Side-chain edits in a minibinder against a winged helix-turn-helix protein

The target was a winged helix-turn-helix domain-containing protein from Hyphomicrobiales, possibly a single domain of it, with the sequence: MSKLAIKRAFAIRNEKLTPCSRLVLVAICDEIEHDCALTCSISQNKIGRKVGVTHNTVARRVADLCELGYLTVTRQRDARGYQKTNIYRVNLPVGAEPSCDGGRS

The starting design was a minibinder of 77 residues: DDDDDVKMAKALMRIIIRFLGDESKKYPELLEKLYDKFSSNGSASAVLNILQQRFEDALESDDFKIFEVKLKRALKN

Co-folded model of the target and the binder:
Amino acid sequence: MSKLAIKRAFAIRNEKLTPCSRLVLVAICDEIEHDCALTCSISQNKIGRKVGVTHNTVARRVADLCELGYLTVTRQRDARGYQKTNIYRVNLPVGAEPSCDGGRS
Amino acid sequence: DDDDDVKMAKALMRIIIRFLGDESKKYPELLEKLYDKFSSNGSASAVLNILQQRFEDALESDDFKIFEVKLKRALKN
Repeated sequence: MSKLAIKRAFAIRNEKLTPCSRLVLVAICDEIEHDCALTCSISQNKIGRKVGVTHNTVARRVADLCELGYLTVTRQRDARGYQKTNIYRVNLPVGAEPSCDGGRS
Repeated sequence: DDDDDVKMAKALMRIIIRFLGDESKKYPELLEKLYDKFSSNGSASAVLNILQQRFEDALESDDFKIFEVKLKRALKN
């Protein structure tokens, strides 16, 4: 589990982030083993079993999290071209001013 | 059924317990009592919101003793 990512997930104050979406995000953070990468590989069926919702609900909540900018999904394929389990990256907000572009008013 | 909200509240309780580590041995009982009390008066959504709010408060203060005190206080009301 990444305690850093979990802390950040609970600190998000966004009216569009529903309790179910936050829990899906936290469940993904619980699967992160290394704070340096903030990534994990886990099936949506396993997320669903962990959270107590269907894999279709997980897919919808993951799409919501991506639209809000809190999650990035990377598709994987093996050497034969067959689809592998996706990689999830948790995007941690740095605050109101991004480090590379502090000129926003 | 009760159902998705019940399962989600229990899932959140398990993650909180894992986050707290060895200091969490008393929390499974406290969290179940809290769940039982609020599910008789309301929905598991209310439990989920209370847990998120109280845990967020503890994370901001970096003081999880406050989290325990607030859970015990909620059980006495």

The site was largely helical and combined nonpolar target residues (I6, F10, P19, L23, V26, V51 and V53) with charged ones (R13, R22, D30 and K50). The binder met it with two helices. Helix 1 ran from target G52 and V53, across L23 and V26, to the target's N-terminus, while helix 3 lay against P19, F10 and R13. All structures and changes in binding described here came from computation, not from experiment. Edited positions are always the binder's, and the residues they touch are the target's.

1. The first variant changed I to M at position 15 and F to I at position 55. Binder I15 had packed against target V26 and A27, and F55 against F10. Predicted binding was greatly reduced. No reliable complex emerged, so the new contacts were unknown. A more flexible chain at 15 or the loss of ring-to-ring packing at 55 could have been responsible.

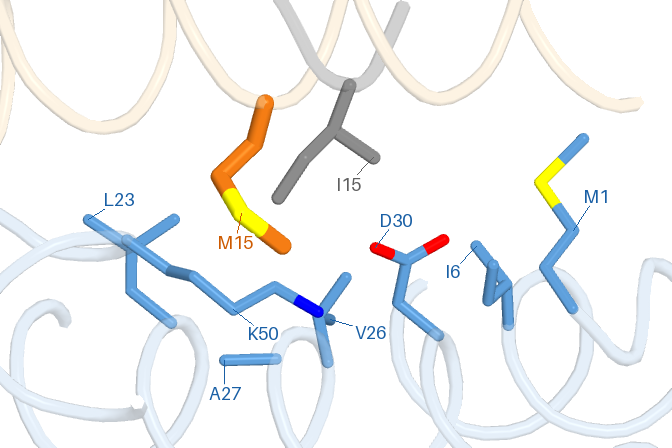
I to M at position 15 near target L23, V26 and A27, with the old side chain gray, the new one orange and target residues blue. Throughout, dashed lines are the polar contacts of just the one model drawn; the discussion ignores those that don't recur across predictions.

2. R to Y at position 18 was paired with F to I at position 19. The arginine had formed a salt bridge with target D30, while the phenylalanine lay against M1, K3, I6 and K7. The variant was predicted to bind far worse, and could not be placed with confidence. Tyrosine cannot supply the positive charge, and isoleucine probably covered less of the N-terminal patch.

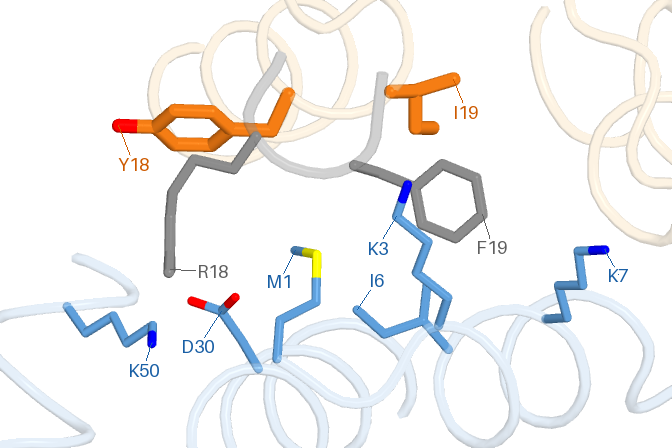
R to Y at position 18 and F to I at position 19, with target M1, K3, I6 and D30.

3. Helix 3 received L to K at position 48, F to I at position 55, E to D at position 56 and L to I at position 59. Binder L48 had touched target P19 and the other three F10, with E56 also pairing with R13 and L59 reaching K7. These edits were expected to reduce affinity sharply, and left no dependable binding mode. Reshaping three neighbors of F10 while placing a charge beside P19 may have disrupted this helix's packing.

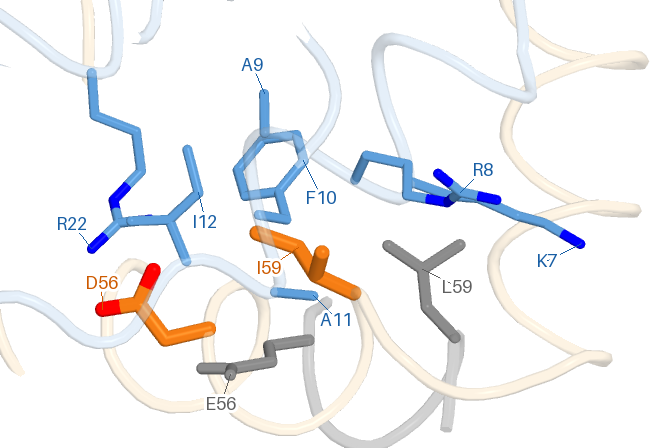
E to D at position 56 and L to I at position 59, around target K7, F10 and R22.

4. K to I at position 7 accompanied F to Q at position 19. The old residues had rested on target G52 and the N-terminal patch, respectively. Predicted binding fell steeply, and the model could not settle on a complex. Glutamine lacks a broad nonpolar face, and the branched isoleucine may have suited the G52 loop poorly.

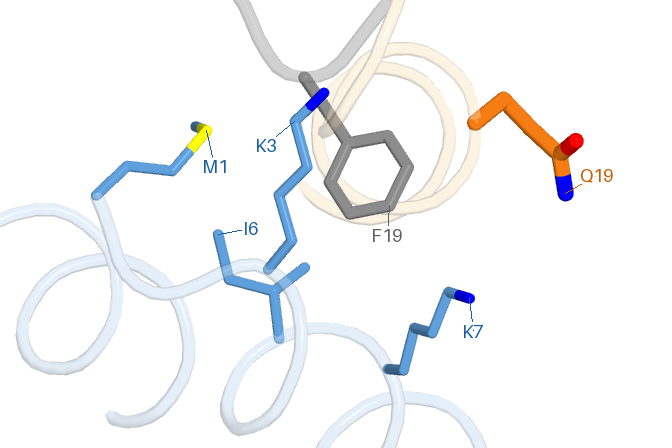
F to Q at position 19 beside target M1, K3, I6 and K7.

5. The edits were D to Q at position 4, L to I at position 12, E to K at position 56 and E to D at position 60. Binder D4 had grazed target G52 and V53, and L12 had packed on L23. Both glutamates had formed salt bridges with R13, and E56 also touched F10. The result was predicted to bind much worse, with no trustworthy placement. Reversing one charge near R13 and shortening the other offered a plausible, unisolated explanation.

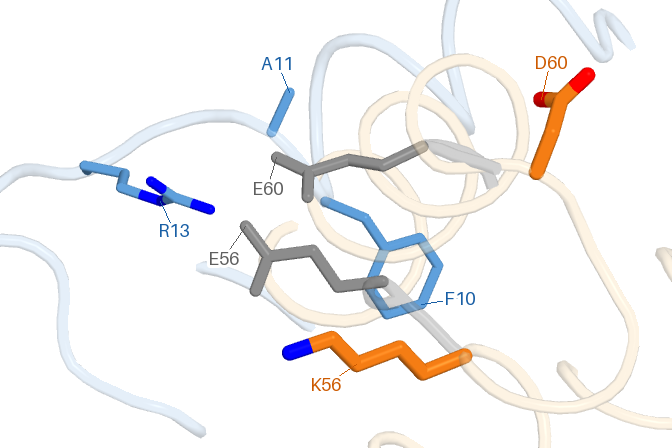
E to K at position 56 and E to D at position 60, near target F10 and R13.

6. This variant combined D to G at position 4, F to L at position 55, E to D at position 56 and D to F at position 62. Binder F55 and E56 had flanked target F10, with E56 bridging to R13, while D4 and D62 only brushed the G52 loop and K7, respectively. A large loss of affinity was expected, and the docking was uncertain. Smaller side chains may have left F10 exposed, and glycine may have loosened helix 1.

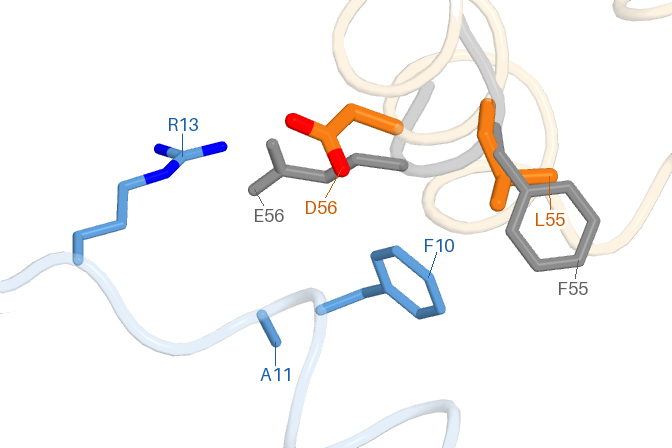
E to D at position 56 and F to L at position 55, near target F10 and R13.

7. L to I at position 12 and F to R at position 55 replaced residues packed against target L23 and F10, respectively. Predicted binding was severely reduced, and no credible complex formed. Isoleucine branches closer to the backbone than leucine and may have fitted less well, while arginine brought a charge to a nonpolar contact.

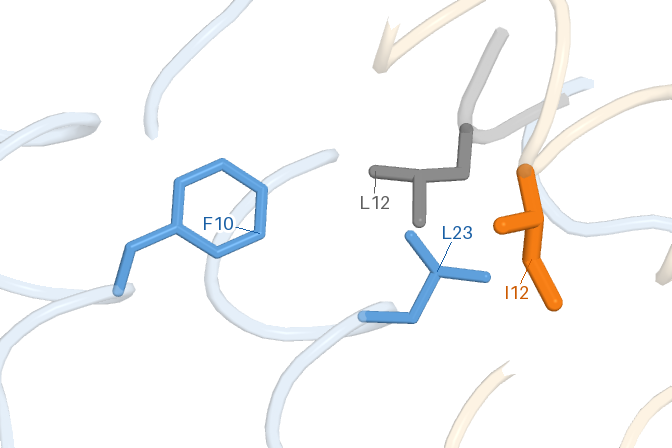
L to I at position 12 beside target F10 and L23.

8. M to Q at position 8 was made with R to A at position 54. The methionine had contacted target C20, L23 and V53, whereas the arginine had no lasting partner. Predicted binding was essentially unchanged, and the starting design was retained. Binder Q8 lost C20 but kept L23 and V53, and its backbone hydrogen-bonded to that of V51. A54 remained away from the target. Glutamine's similar length probably preserved enough packing.

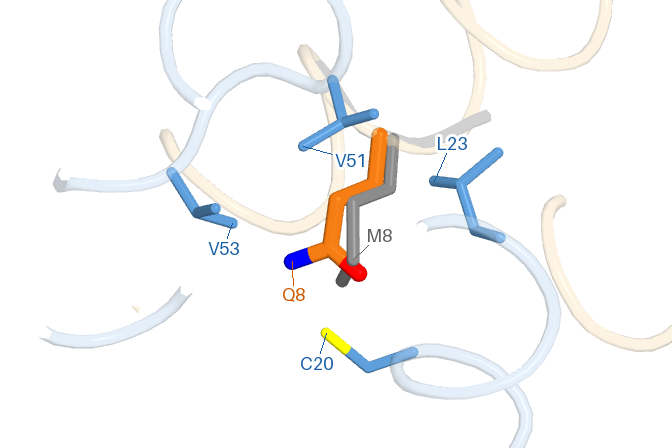
M to Q at position 8 among target C20, L23, V51 and V53.

9. F to E at position 19 came with Q to I at position 52. The former residue had covered target M1, K3, I6 and K7, and the latter had touched F10. This pair was expected to reduce affinity greatly, and gave no convincing arrangement of the chains. Any attraction between glutamate and the nearby lysines apparently could not offset the lost ring, the change at 52, or both.

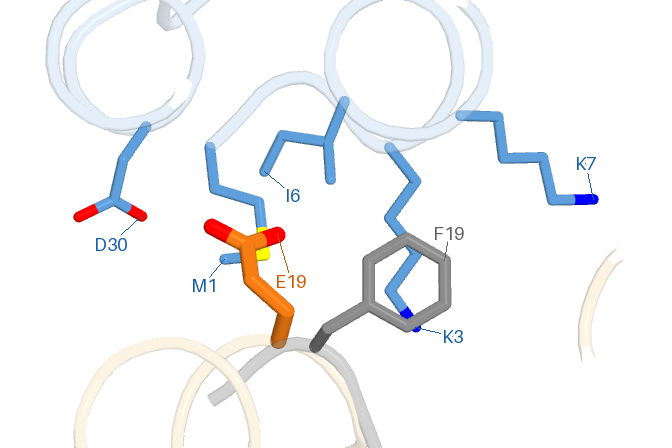
F to E at position 19 beside target M1, K3, I6 and K7.

10. The edits here were K to R at position 7, F to Y at position 19, N to A at position 49 and E to A at position 56. The old residues had met, in order, target G52, the N-terminal patch, the edge of P19, and F10 with R13. Predicted binding was greatly improved, and this became the best design so far, with all four edits carried forward. Binder R7 added a hydrogen bond to the G52 backbone. Y19 lost K7 but kept M1, K3 and I6, A49 still grazed P19, and A56 kept F10 without the salt bridge. The unedited Q52 gained packing and a hydrogen bond with target R22. The new hydrogen bonds and alanine's preference for helices may all have helped, but no edit could be credited alone.

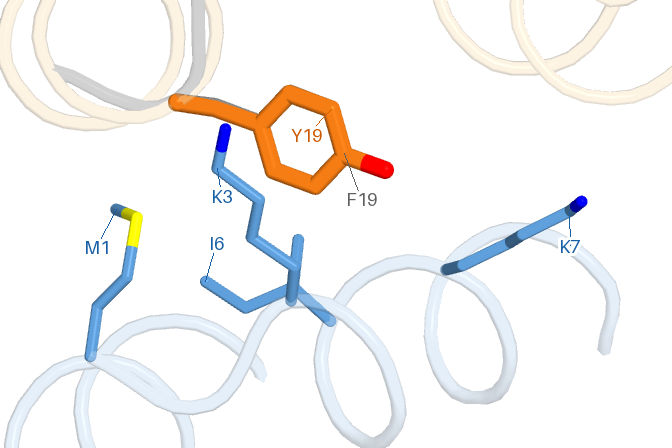
F to Y at position 19 beside target M1, K3, I6 and K7.

11. The new design received A to M at position 11, I to W at position 15, L to V at position 48 and L to Y at position 59. Binder A11 had sat against target V51, I15 against V26, A27 and D30, L48 against P19, and L59 against K7 and F10. The variant was predicted to bind far worse, and its position on the target was unresolved. Three larger side chains may have crowded the interface.

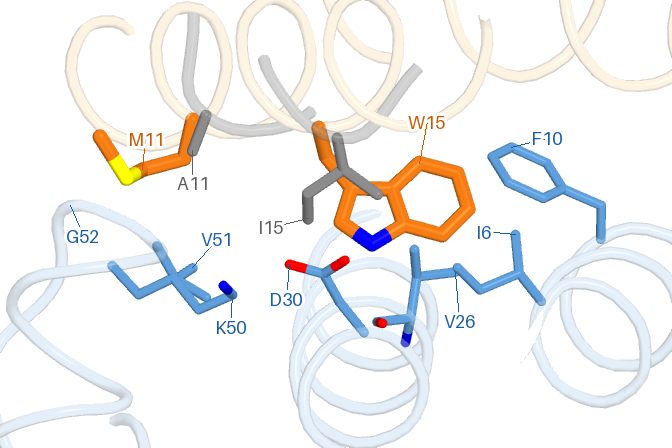
I to W at position 15 and A to M at position 11, near target V26, D30 and V51.

12. R to Y at position 7 was combined with L to V at position 59. The arginine had hydrogen-bonded to target G52, and the leucine had spanned K7 and F10. Predicted binding dropped substantially. Binder Y7 packed on V51 and G52 and bonded instead to the R49 backbone, while V59 retained only K7. Elsewhere, binder D57 gained a salt bridge with R13 and I15 lost D30. The new contacts apparently did not compensate, perhaps because valine was too short to reach F10.

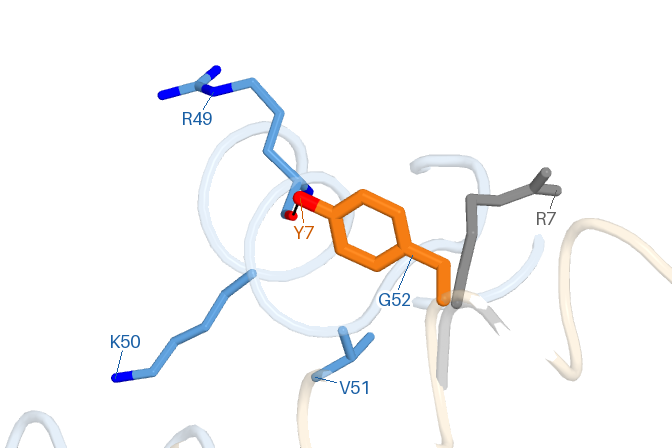
R to Y at position 7 beside target R49, V51 and G52.

13. R to Y at position 18 returned, now with Y to E at position 19. Binder R18 had paired with target D30, and Y19 had covered M1, K3 and I6. Expected affinity was much lower, with no well-defined complex. As in variant 2, the salt bridge and the ring were removed together, so their contributions could not be separated.

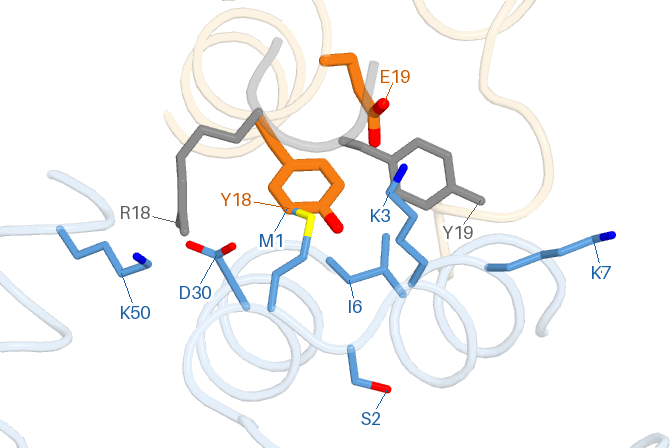
Y to E at position 19 and R to Y at position 18, with target M1, K3, I6 and D30.

14. L to D at position 48 and A to V at position 56 altered residues resting on target P19 and F10, respectively. Predicted binding was strongly reduced. Binder D48 scarcely reached P19, although V56 kept F10. Binder Q52 lost its F10 contact and its hydrogen bond to the P19 backbone, and I15 lost D30. A short, charged residue at 48 or a branched one at 56 may have unseated helix 3.

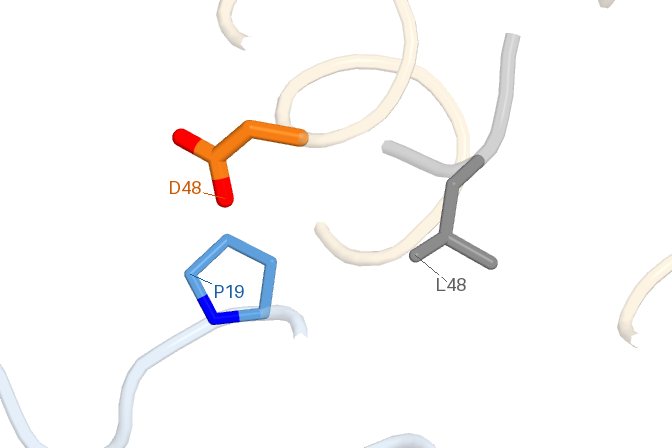
L to D at position 48 beside target P19.

15. R to K at position 7 was paired with M to Q at position 8. Binder R7 had bonded to target G52, and M8 had touched C20, L23 and V53. The variant was predicted to bind worse, though less drastically than the preceding one. Binder K7 kept its G52 packing but not the hydrogen bond, and Q8 exchanged C20 for packing and a backbone bond with V51. Since glutamine had been tolerated in variant 8, the loss of arginine was the likelier cause, although the backgrounds differed.

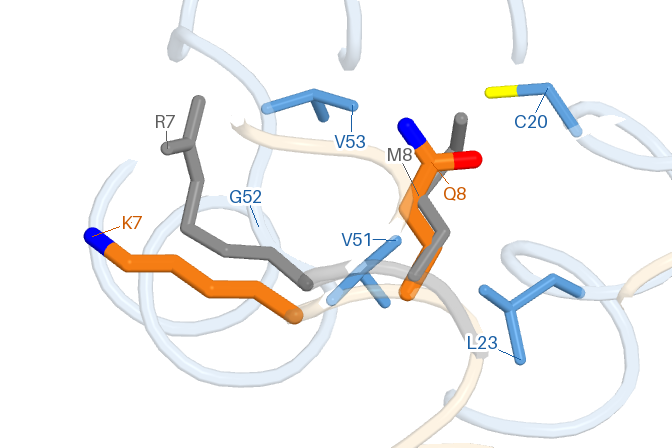
M to Q at position 8 and R to K at position 7, near target C20, L23, G52 and V53.

16. M to F at position 8 accompanied Q to Y at position 52. The methionine had contacted target C20, L23 and V53, while the glutamine touched F10 and hydrogen-bonded to R22 and the P19 backbone. These edits were expected to reduce affinity considerably. Binder F8 added V51, but Y52 kept only packing on F10 and R22. Binder I15 lost A27 and D30, while R18 gained packing on D30. The missing hydrogen bonds, or a shift forced by the larger rings, could explain the result.

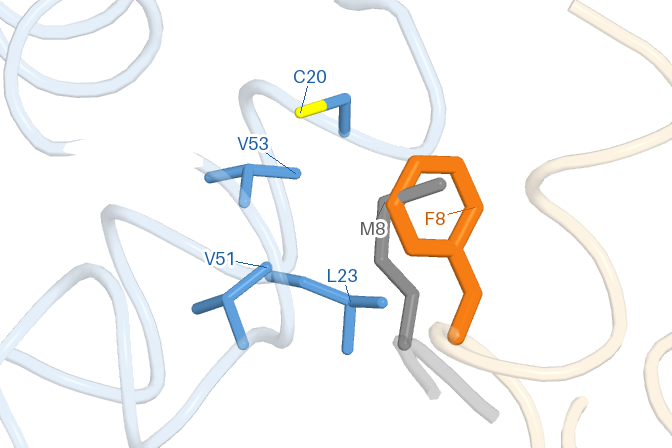
M to F at position 8 among target C20, L23, V51 and V53.

17. I to L at position 15 was joined by R to Y at position 18. The isoleucine had lain against target V26, A27 and D30, and the arginine had paired with D30. Predicted binding was far poorer, and no placement was reliable. Y19 was intact this time, which pointed toward the lost salt bridge, although leucine's different shape may also have mattered.

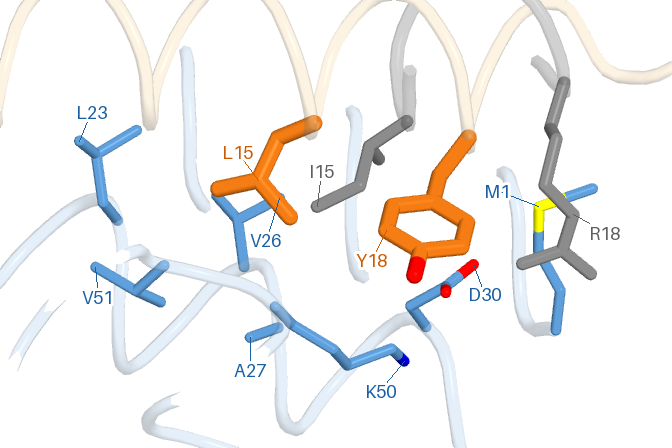
I to L at position 15 and R to Y at position 18, near target V26, A27 and D30.

18. Helix 1 received L to E at position 12, R to K at position 14, I to R at position 15 and Y to F at position 19. The old residues had touched, in order, target F10 and L23, the edge of K50, the surface from V26 to D30, and the N-terminal patch. The variant was predicted to bind much worse and yielded no confident structure. Phenylalanine had served at 19 in the starting design, so burying charges at 12 and 15 seemed the more probable cause.

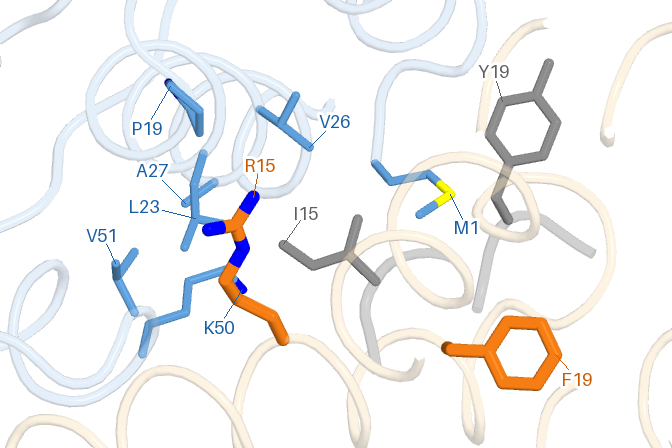
I to R at position 15 and Y to F at position 19, near target M1, L23, V26 and A27.

19. D to E at position 4 was made with S to R at position 43. The aspartate had only skimmed target G52, and the serine had no persistent contact. Predicted binding was improved, and both edits were kept. Binder E4 packed on V53 and L48 gained L23, while R43 made no steady contact. Glutamate's extra reach may have helped, but the contacts did not reveal whether R43 contributed.

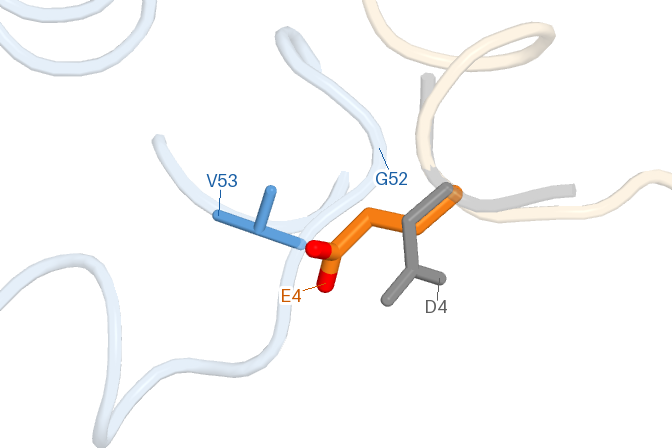
D to E at position 4 beside target G52 and V53.

Variant 19 was the best design overall and was predicted to bind far better than the start, with a confidently modelled interface. It carried E4, R7, Y19, R43, A49 and A56 in the sequence: DDDEDVRMAKALMRIIIRYLGDESKKYPELLEKLYDKFSSNGRASAVLAILQQRFADALESDDFKIFEVKLKRALKN

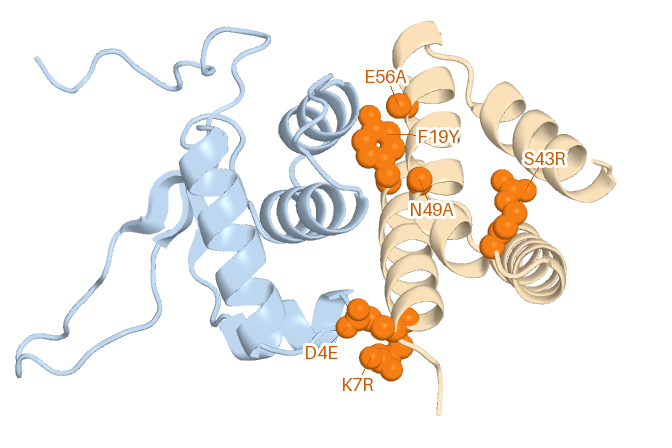
The final complex, with the target pale blue, the binder pale orange and side chains that differ from the start as orange spheres.

The predictions favored a closely fitted nonpolar center, although grouped edits left each individual preference an inference. On binder helix 1, this meant M8 and L12 against target L23, a small A11 against V51, I15 against V26 and A27, and an aromatic residue at 19 over M1, K3 and I6. On helix 3, it meant L48 against P19 and L23, with F55, A56 and L59 around F10.

Around that center, the predictions favored polar side chains of suitable reach: binder R7 at the target G52 backbone, R18 at D30, Q52 at R22 and the P19 backbone, E60 at R13, and E4 beside V53. The salt bridge from position 56 was dispensable, and position 8 tolerated glutamine in one background. The changes to avoid, on this computed evidence, were charges at 12, 15, 48 or 55, added bulk at 11 and 15, loss of the ring at 19 or 55, and replacement of R18 or Q52.